# Mutating a nanobody against Cytophagales beta-phosphoglucomutase

Target, beta-phosphoglucomutase from Cytophagales: MMVYKLRYNMPIAAVLLDMDGVVVDNLPYHVDAWLLFCEQHGIPLTREIFYKELNGMNSKDTFEWFYQREMSAEEVAHLEEKKELIYRNFYADHRKAAPGLVTFLETLQKEGIPCALATSAGKGNIDFIVDGLGIRSFFKAIVGGGEVKKGKPDPEIYLKAAQILGVDPAQCWVVEDSLQGVQAGLSAGMQVVGMTTSHTAAELSHTQIQVPHFVDLFDLIHAK

Starting binder, a 116-residue nanobody (VHH): QVQLVESGGGLVQPRGSLRLSCAASGFENRILIMSWYRQAPGKEREMVSTILILSGSTNYSDSVKGRFTISRDNAKNTVYLHMNSLKPEDTAVYYCNAKTLSLSPWGQGTQVTVSS

Predicted complex (target, then binder):
């Protein structure tokens, strides 16, 4: 029987996955959704500006960047839904699990290691991905952006996921692709795997391991 | 009336190359995504490559990564699939798909045959 261990020989009680950039490698579809949204709303945005200024930023900060003012949660939610409808339209026929994800989830399930999804996304995007890929049954808990008071980089979302699973945060793995998400995991006292879908390995160097996808992560764990 | 016309298919020897073209016409709304799919005899249609028009981002299936390249010519409203290092398993009918906010039409397909 193989025991899942990080490089530091720590036991793993649970795995907590981010959704965008982790479960799915979907950043390009979000970028084109932002570009179209901005064109429709008269906001000058280019791909280059997006990657330089906005990549990894939550929706509230992104809209406040666009409009150069503070915005209420209600106004942000209204605009966000317009943008997310575009994204779901773009991505619907192209939904694909990140390489190695399903095998990784099956292995966790076989080994009795609980898995949770912890994402800044709203219910609409969560259902769109989780049901579209047929992976809902792998998650013992799903925590969305609407279920926390403070978003990443605040650790609340990961601490809530660990609480629902009934596990010690110190024995949790977080898999993240964003700087804010990595900080949330580290602030929660958890071990963080950096997935290099939206940031380079150098940018994610403060994580325990950097991998491009679950195939490499799976090999690292099982080689022991 | 929307139309996608594929061309450039044919018979080629292993390790050979082909360039497929897909010309789009009759679209009243902007094309936002263009894709190539293929269907081999007795198999389901599978995605080969996709290009997101606004950013220019491209995506490829694992089976063609490193061998095929999707590109576009916005002036002609045309998408290309550059196929290199062709293998017998690439033999299929290749279909173009274009997506707007409301439509997702298909072309009639072009046959690619790689001799064994």
């Amino acid at each position: 029987m193989m025991v899942y261990k990080l490089r530091y020989n720590m036991p793993i009680a649970a795995v907590l996955l981010d959704m965008d950039g982790v479960v799915v490698d979907n950043l390009p579809y979000h970028v084109d959704a932002w570009l179209l949204f901005c064109e429709q709303h008269g906001i000058p945005l280019t791909r280059e500006i997006f990657y330089k200024e906005l990549n990894g930023m939550n929706s509230k900060d992104t809209f406040e960047w666009f409009y150069q003012r503070e915005m209420s949660a209600e106004e942000v939610a209204h605009l966000e839904e317009k943008k997310e409808l575009i994204y779901r339209n773009f991505y619907a026929d192209h939904r694909k699990a990140a390489p190695g994800l399903v095998t990784f989830l099956e292995t966790l399930q076989k080994e009795g290691i609980p898995c949770a999804l912890a994402t800044s996304a709203g219910k609409g995007n969560i259902d769109f991905i989780v049901d579209g890929l047929g992976i809902r049954s792998f998650f013992k808990a799903i925590v969305g952006g609407g279920e926390v008071k403070k978003g990443k980089p605040d650790p609340e979302i990961y601490l809530k996921a660990a609480q629902i699973l009934g596990v010690d945060p110190a024995q949790c793995w977080v898999v993240e692709d964003s700087l804010q998400g990595v900080q949330a995991g580290l602030s929660a006292g958890m071990q963080v795997v950096g997935m290099t879908t939206s940031h380079t390995a150098a940018e994610l160097s403060h994580t325990q391991i950097q991998v491009p996808h679950f195939v490499d992560l799976f090999d690292l764990i099982h080689a022991k | 009336q929307v139309q996608l016309v594929e061309s450039g298919g044919g018979l080629v020897q292993p390790r050979g190359s082909l360039r497929l073209s897909c010309a789009a016409s009759g679209f009243e709304n902007r094309i936002l995504i263009m894709s190539w799919y293929r269907q081999a005899p007795g198999k389901e249609r599978e995605m080969v490559s996709t290009i997101l028009i606004l950013s220019g981002s491209t995506n490829y299936s694992d089976s063609v990564k490193g061998r095929f390249t999707i590109s576009r010519d916005n002036a002609k409203n045309t998408v290309y699939l550059h196929m290199n290092s062709l293998k017998p398993e690439d033999t299929a009918v290749y279909y173009c798909n274009a997506k707007t906010l409301s439509l997702s039409p298909w072309g009639q397909g072009t046959q690619v045959t790689v001799s064994s």

The site is mostly helical, comprising target P28, Y29, V31, D32, L35, L36, E39, Q40, R47, N89 and F90, with D93 and H94 in a loop. Residues are numbered sequentially along each chain, not by an antibody scheme. All structures and effects on binding are computed, not measured. Each variant is built on and compared with the working design, the best one so far.

## 1. L52->I/I53->V

The L52->I/I53->V variant is predicted to bind far less tightly than the starting design. In CDR2, L52 lies against target P28, Y29 and D32, while I53 only grazes D32. The variant has no reliable pose. Moving the branch at 52 nearer the backbone may spoil the fit, but the two mutations cannot be separated.

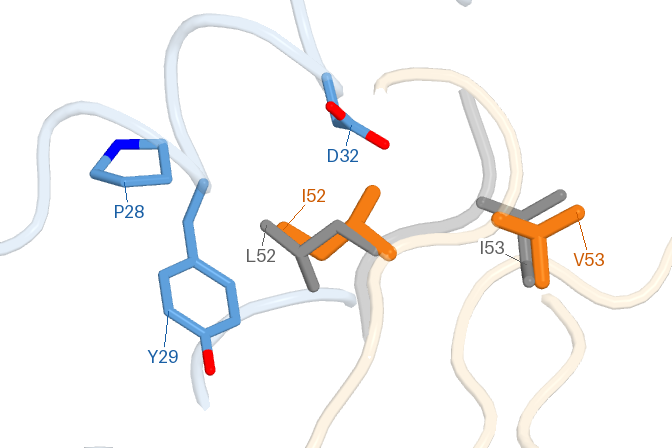
L52->I/I53->V laid onto the earlier pose, with old side chains gray, new ones orange and target P28, Y29 and D32 blue. Throughout, dashed lines are the polar contacts of just the one model drawn; a bond that most other predictions lack is treated as absent in the text.

## 2. I53->T/K99->N

Predicted affinity falls sharply following I53->T/K99->N. K99 in CDR3 rests against target N89, hydrogen-bonds to its backbone and forms a salt bridge with D93. Asparagine lacks both the reach and the charge, a plausible cause, although threonine also makes the marginal position 53 more polar. No dependable complex emerges.

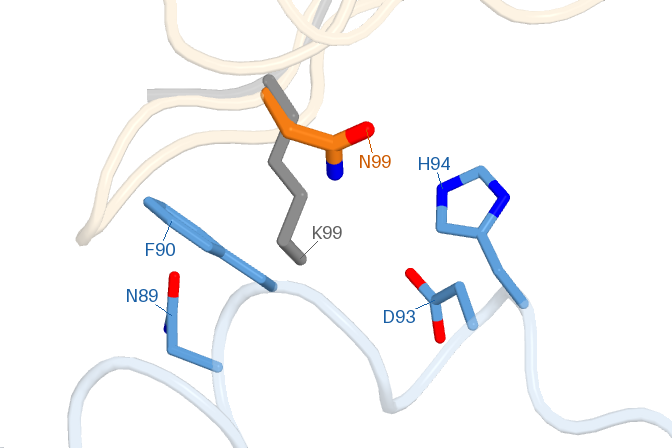
K99->N with target N89, F90, D93 and H94.

## 3. L101->Y

The L101->Y variant is dropped, as its modelled binding is much worse. L101 in CDR3 contacts target L36 and makes a backbone hydrogen bond to N89. With tyrosine the binder cannot be placed with confidence, suggesting that this space suits a compact aliphatic group better than a long, polar-tipped ring.

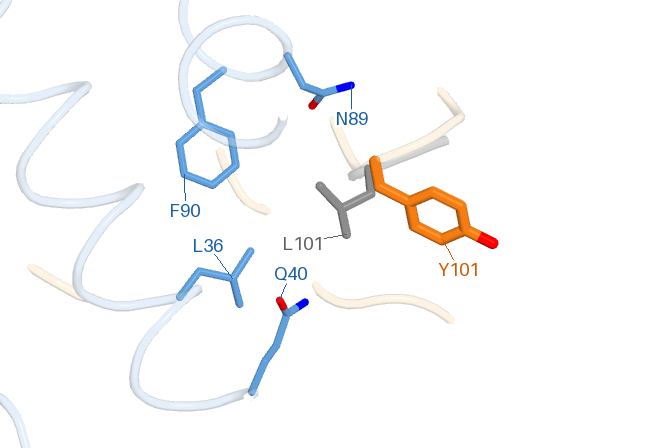
L101->Y laid onto the earlier pose, with target L36, Q40, N89 and F90.

## 4. L54->F

For predicted binding, L54->F is very harmful. L54 in CDR2 nestles against target L35 and L36 while its backbone hydrogen-bonds to D32. Phenylalanine is also hydrophobic, yet the pose becomes uncertain. Its flat, larger ring may not fit the helix surface while the backbone stays within reach of D32.

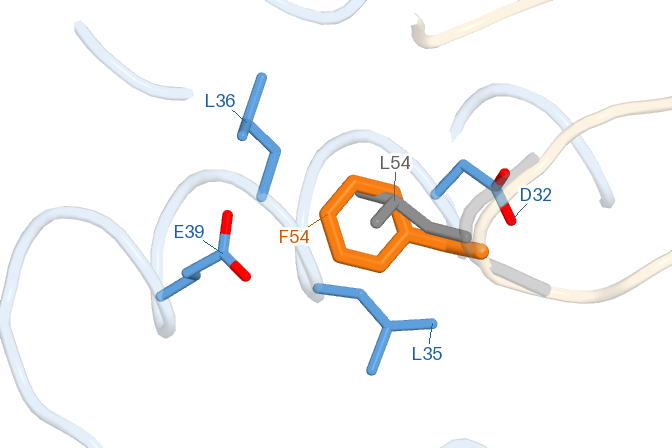
L54->F with target D32, L35, L36 and E39.

## 5. S55->N/L101->Y

The S55->N/L101->Y pair greatly reduces computed affinity and leaves no well-defined pose. S55 in CDR2 hydrogen-bonds to target D32 through both backbone and side chain, and touches R47. Asparagine could disturb that geometry, but L101->Y causes a large loss alone, so this variant says little about position 55.

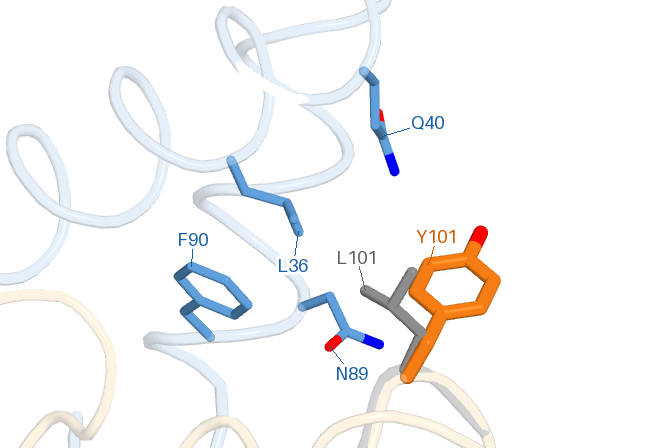
L101->Y laid onto the earlier pose, with target L36, Q40, N89 and F90.

## 6. L32->Y

Predicted binding after L32->Y is better than that of the starting design, and this variant becomes the working design. Binder position 32 in CDR1 contacts target L36 and F90 both before and after. Since the partners are unchanged, the gain may come from the broader aromatic ring covering this hydrophobic patch more fully.

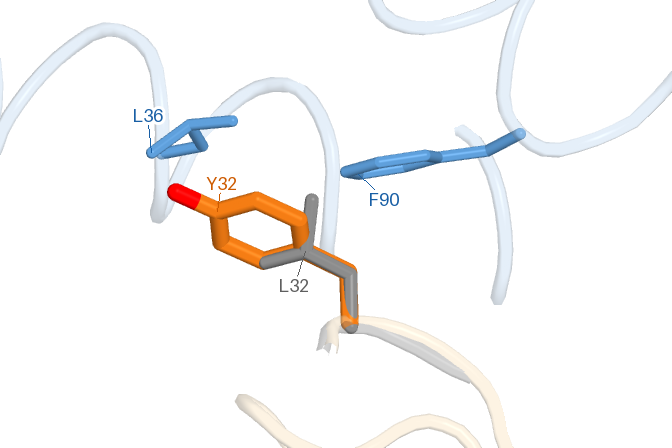
L32->Y with target L36 and F90.

## 7. I33->L/S35->T

The I33->L/S35->T variant is expected to bind far less tightly than the working design. In CDR1, I33 sits against target F90 and H94, and S35 just brushes H94. Leucine shifts a branch and threonine adds a methyl group. Either could upset a close fit, and the variant's pose is too uncertain to show which.

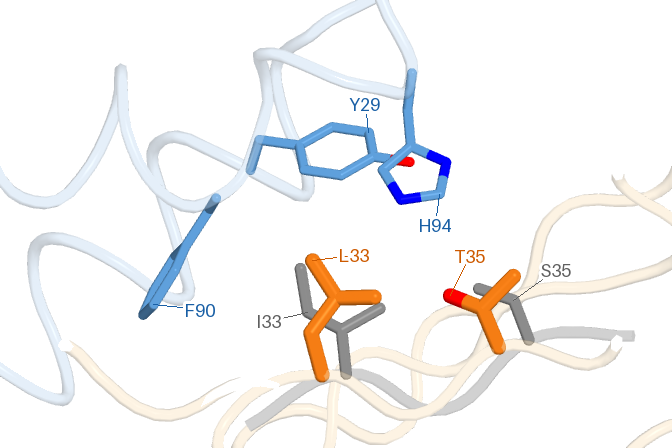
I33->L/S35->T with target Y29, F90 and H94.

## 8. R30->H

Computed affinity decreases steeply following R30->H. R30 in CDR1 forms a salt bridge with target E39. Histidine is shorter and mostly neutral at physiological pH, so it is unlikely to preserve that pairing. No credible pose is found, consistent with the bridge helping to anchor the loop.

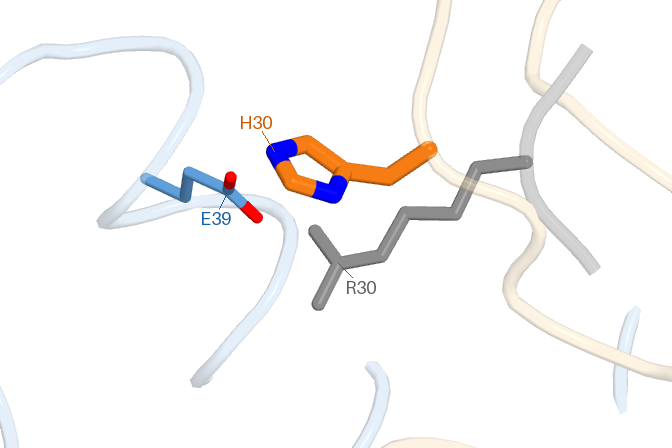
R30->H with target E39.

## 9. S35->T/S55->R

The S35->T/S55->R variant is discarded, with much weaker predicted binding and no settled pose. Threonine again enlarges binder position 35 near target H94. Arginine at 55 might seem to complement target D32, but it replaces a short hydroxyl with a long cation beside target R47. Neither mutation is isolated here.

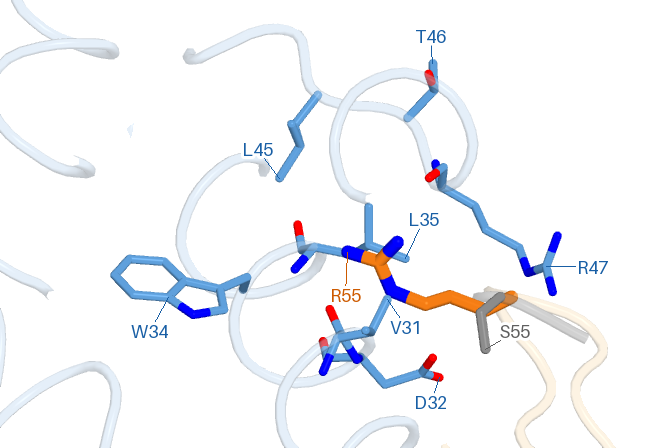
S55->R laid onto the earlier pose, with target V31, D32, W34, L35, L45, T46 and R47.

## 10. L54->H/S55->D

For modelled binding, L54->H/S55->D is severely detrimental. In the working design, L54 lies against target D32, L35 and L36, and S55 hydrogen-bonds to D32. Histidine brings a polar ring to the leucines, while aspartate sets one carboxylate beside another. Either may explain why no reliable complex forms in the model.

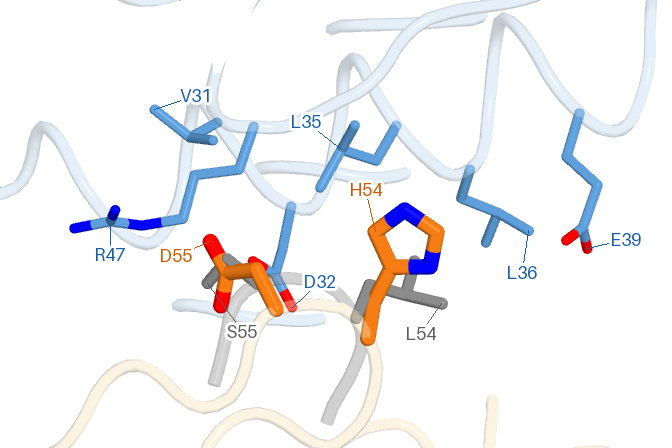
L54->H/S55->D laid onto the earlier pose, with target V31, D32, L35, L36, E39 and R47.

## 11. L103->I

The L103->I substitution enhances predicted affinity and is carried forward alongside L32->Y. Neither leucine nor isoleucine at this CDR3 position makes lasting contact with the target, so the contacts do not explain the gain. An indirect effect on the loop carrying K99 and L101 is possible.

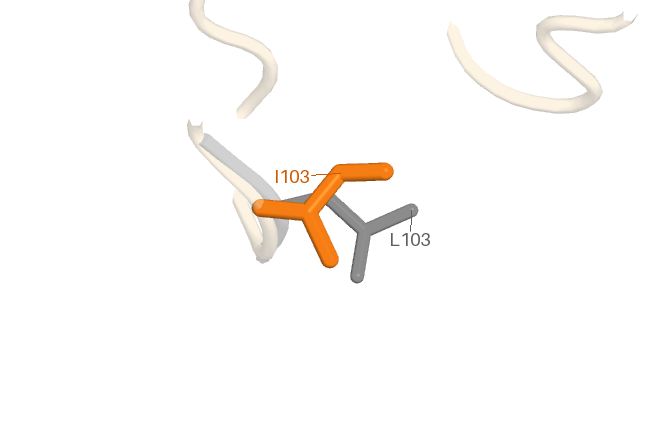
L103->I, with no target residue close enough to be drawn.

## 12. S55->E

Expected binding after S55->E is far worse than that of the working design, and the pose is unresolved. Glutamate removes the hydroxyl that bonds to target D32 and brings a like charge close to it. Nearby target R47 evidently does not compensate. This single mutation supports a need for a small hydrogen-bond donor at 55.

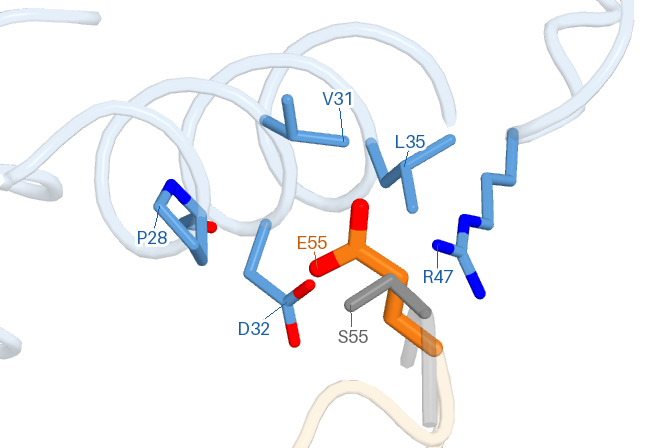
S55->E laid onto the earlier pose, with target P28, V31, D32, L35 and R47.

## 13. M34->Y/I53->L

The M34->Y/I53->L variant is predicted to bind more tightly than the working design and replaces it. Binder position 34 in CDR1 has no persistent target contact as either residue, and L53 skims target D32 just as I53 does. The contacts offer no explanation. Better support for the loops is conceivable, but neither mutation can be credited alone.

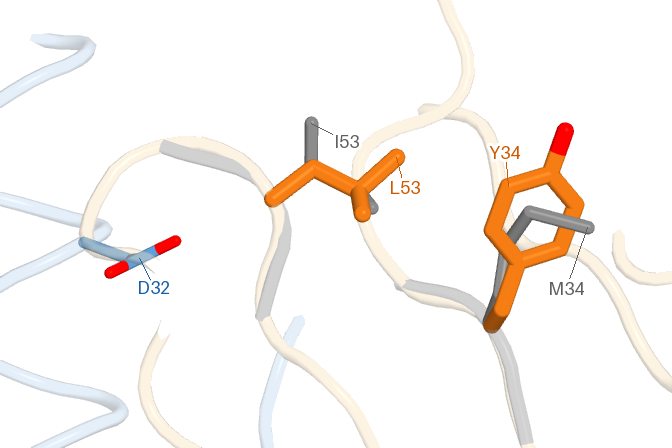
M34->Y/I53->L with target D32.

## 14. L54->F/S55->G

Predicted affinity drops heavily following L54->F/S55->G, and the binder's placement is uncertain. Glycine removes the side-chain hydrogen bond to target D32 and loosens the backbone. Any room it frees fails to rescue phenylalanine beside target L35 and L36. Because L54->F is damaging alone, the cost of glycine remains unknown.

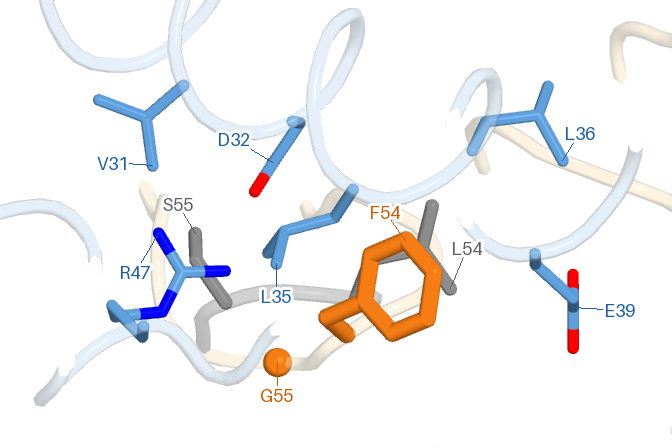
L54->F/S55->G with target V31, D32, L35, L36, E39 and R47.

## 15. S35->L

The S35->L variant is rejected, its computed binding being far poorer. Binder S35 has only glancing contact with target H94, yet leucine leaves no trustworthy pose. That contact hardly accounts for the loss. A larger side chain may crowd the target or the binder's own loops, which would also fit both threonine variants.

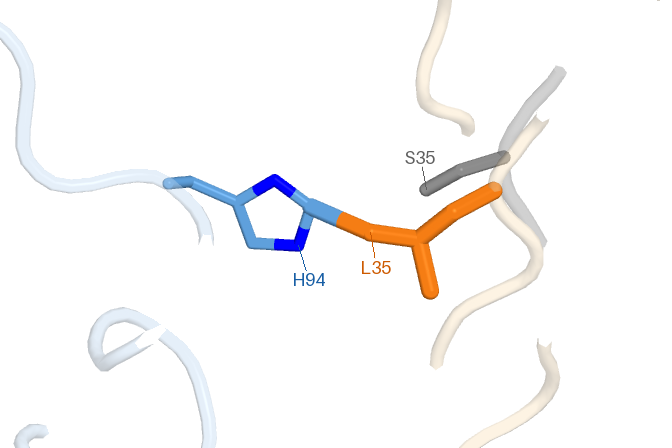
S35->L with target H94.

## 16. L54->E

For predicted binding, L54->E is strongly unfavorable. Glutamate replaces the hydrophobic contact with target L35 and L36 by a negative charge, near the acidic D32 and E39. The variant yields no convincing pose, probably reflecting both lost packing and charge repulsion.

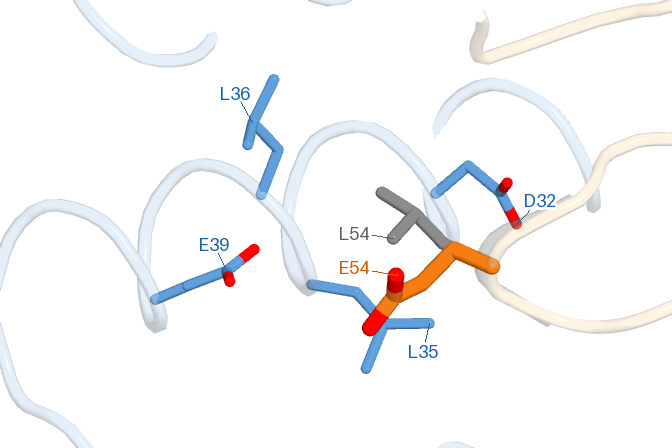
L54->E laid onto the earlier pose, with target D32, L35, L36 and E39.

## 17. L54->W

The L54->W substitution greatly lowers modelled affinity, again without a dependable pose. Tryptophan offers ample hydrophobic surface to target L35 and L36, but is much bulkier than leucine. Together with phenylalanine, histidine and glutamate, it suggests that this position needs leucine's size and shape as well as its nonpolar character.

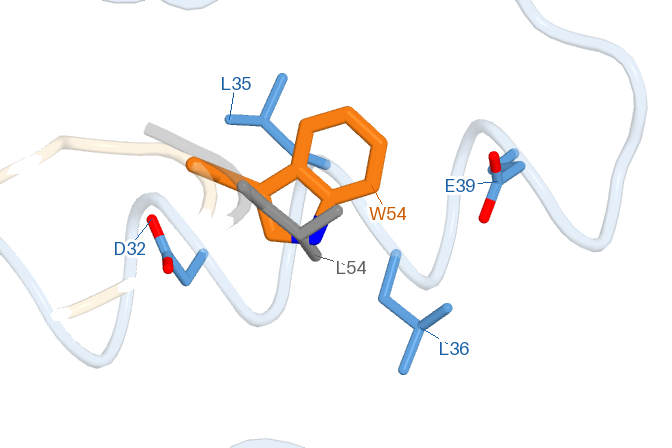
L54->W with target D32, L35, L36 and E39.

## 18. S57->V

Predicted binding after S57->V is worse than that of the working design, so serine stays. Both residues at this CDR2 position touch target P28. Elsewhere, however, binder L52 loses its contact with target D32, and K99 no longer rests against N89. The branched valine may nudge the binder enough to loosen both.

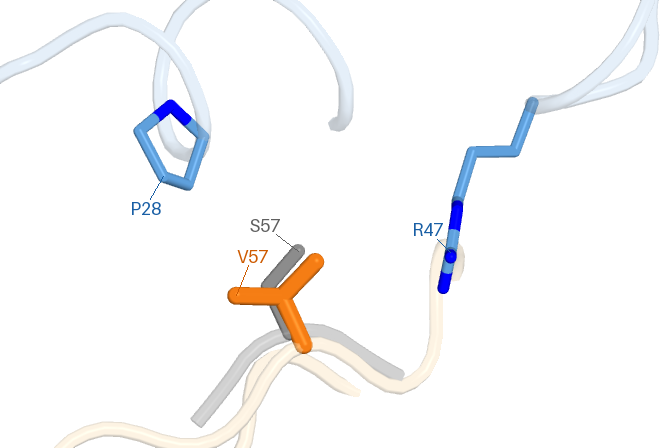
S57->V with target P28 and R47.

## Final design and what the target favors

The best design is variant 13, which carries L32->Y/M34->Y/I53->L/L103->I. It is predicted to bind far better than the start, with a confidently modelled interface.

Final sequence: QVQLVESGGGLVQPRGSLRLSCAASGFENRIYIYSWYRQAPGKEREMVSTILLLSGSTNYSDSVKGRFTISRDNAKNTVYLHMNSLKPEDTAVYYCNAKTLSISPWGQGTQVTVSS

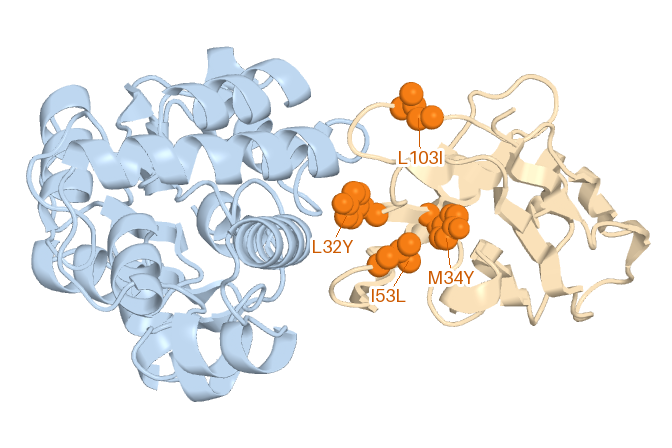
The final complex, with the target pale blue, the binder pale orange and side chains that differ from the start as orange spheres.

The predictions favor a binder that covers the target's hydrophobic patches with closely fitted side chains. Target L36 and F90 take an aromatic Y32, supported by I33 against F90 and L101 against L36. Leucine suits binder position 54, against target L35 and L36, and L52 covers P28 and Y29, with a small S57 also beside P28.

Polar contacts frame this packing. Target D32 accepts hydrogen bonds from the backbone of 54 and 55 and from the S55 hydroxyl, while target E39 pairs with the long, cationic R30. K99 and L101 hydrogen-bond to target N89, and K99 also lies against F90. Its initial salt bridge with D93 is absent from the final model, so that pairing appears dispensable.

The predictions disfavor rings or negative charge at binder position 54, glutamate at 55, histidine at 30, tyrosine at 101, and added bulk at 35 or 57. Evidence for keeping I33, L52 and K99 is weaker, since they are changed only in pairs. Apart from Y32, the computed gains come from positions with little or no target contact, leaving the main contact residues intact.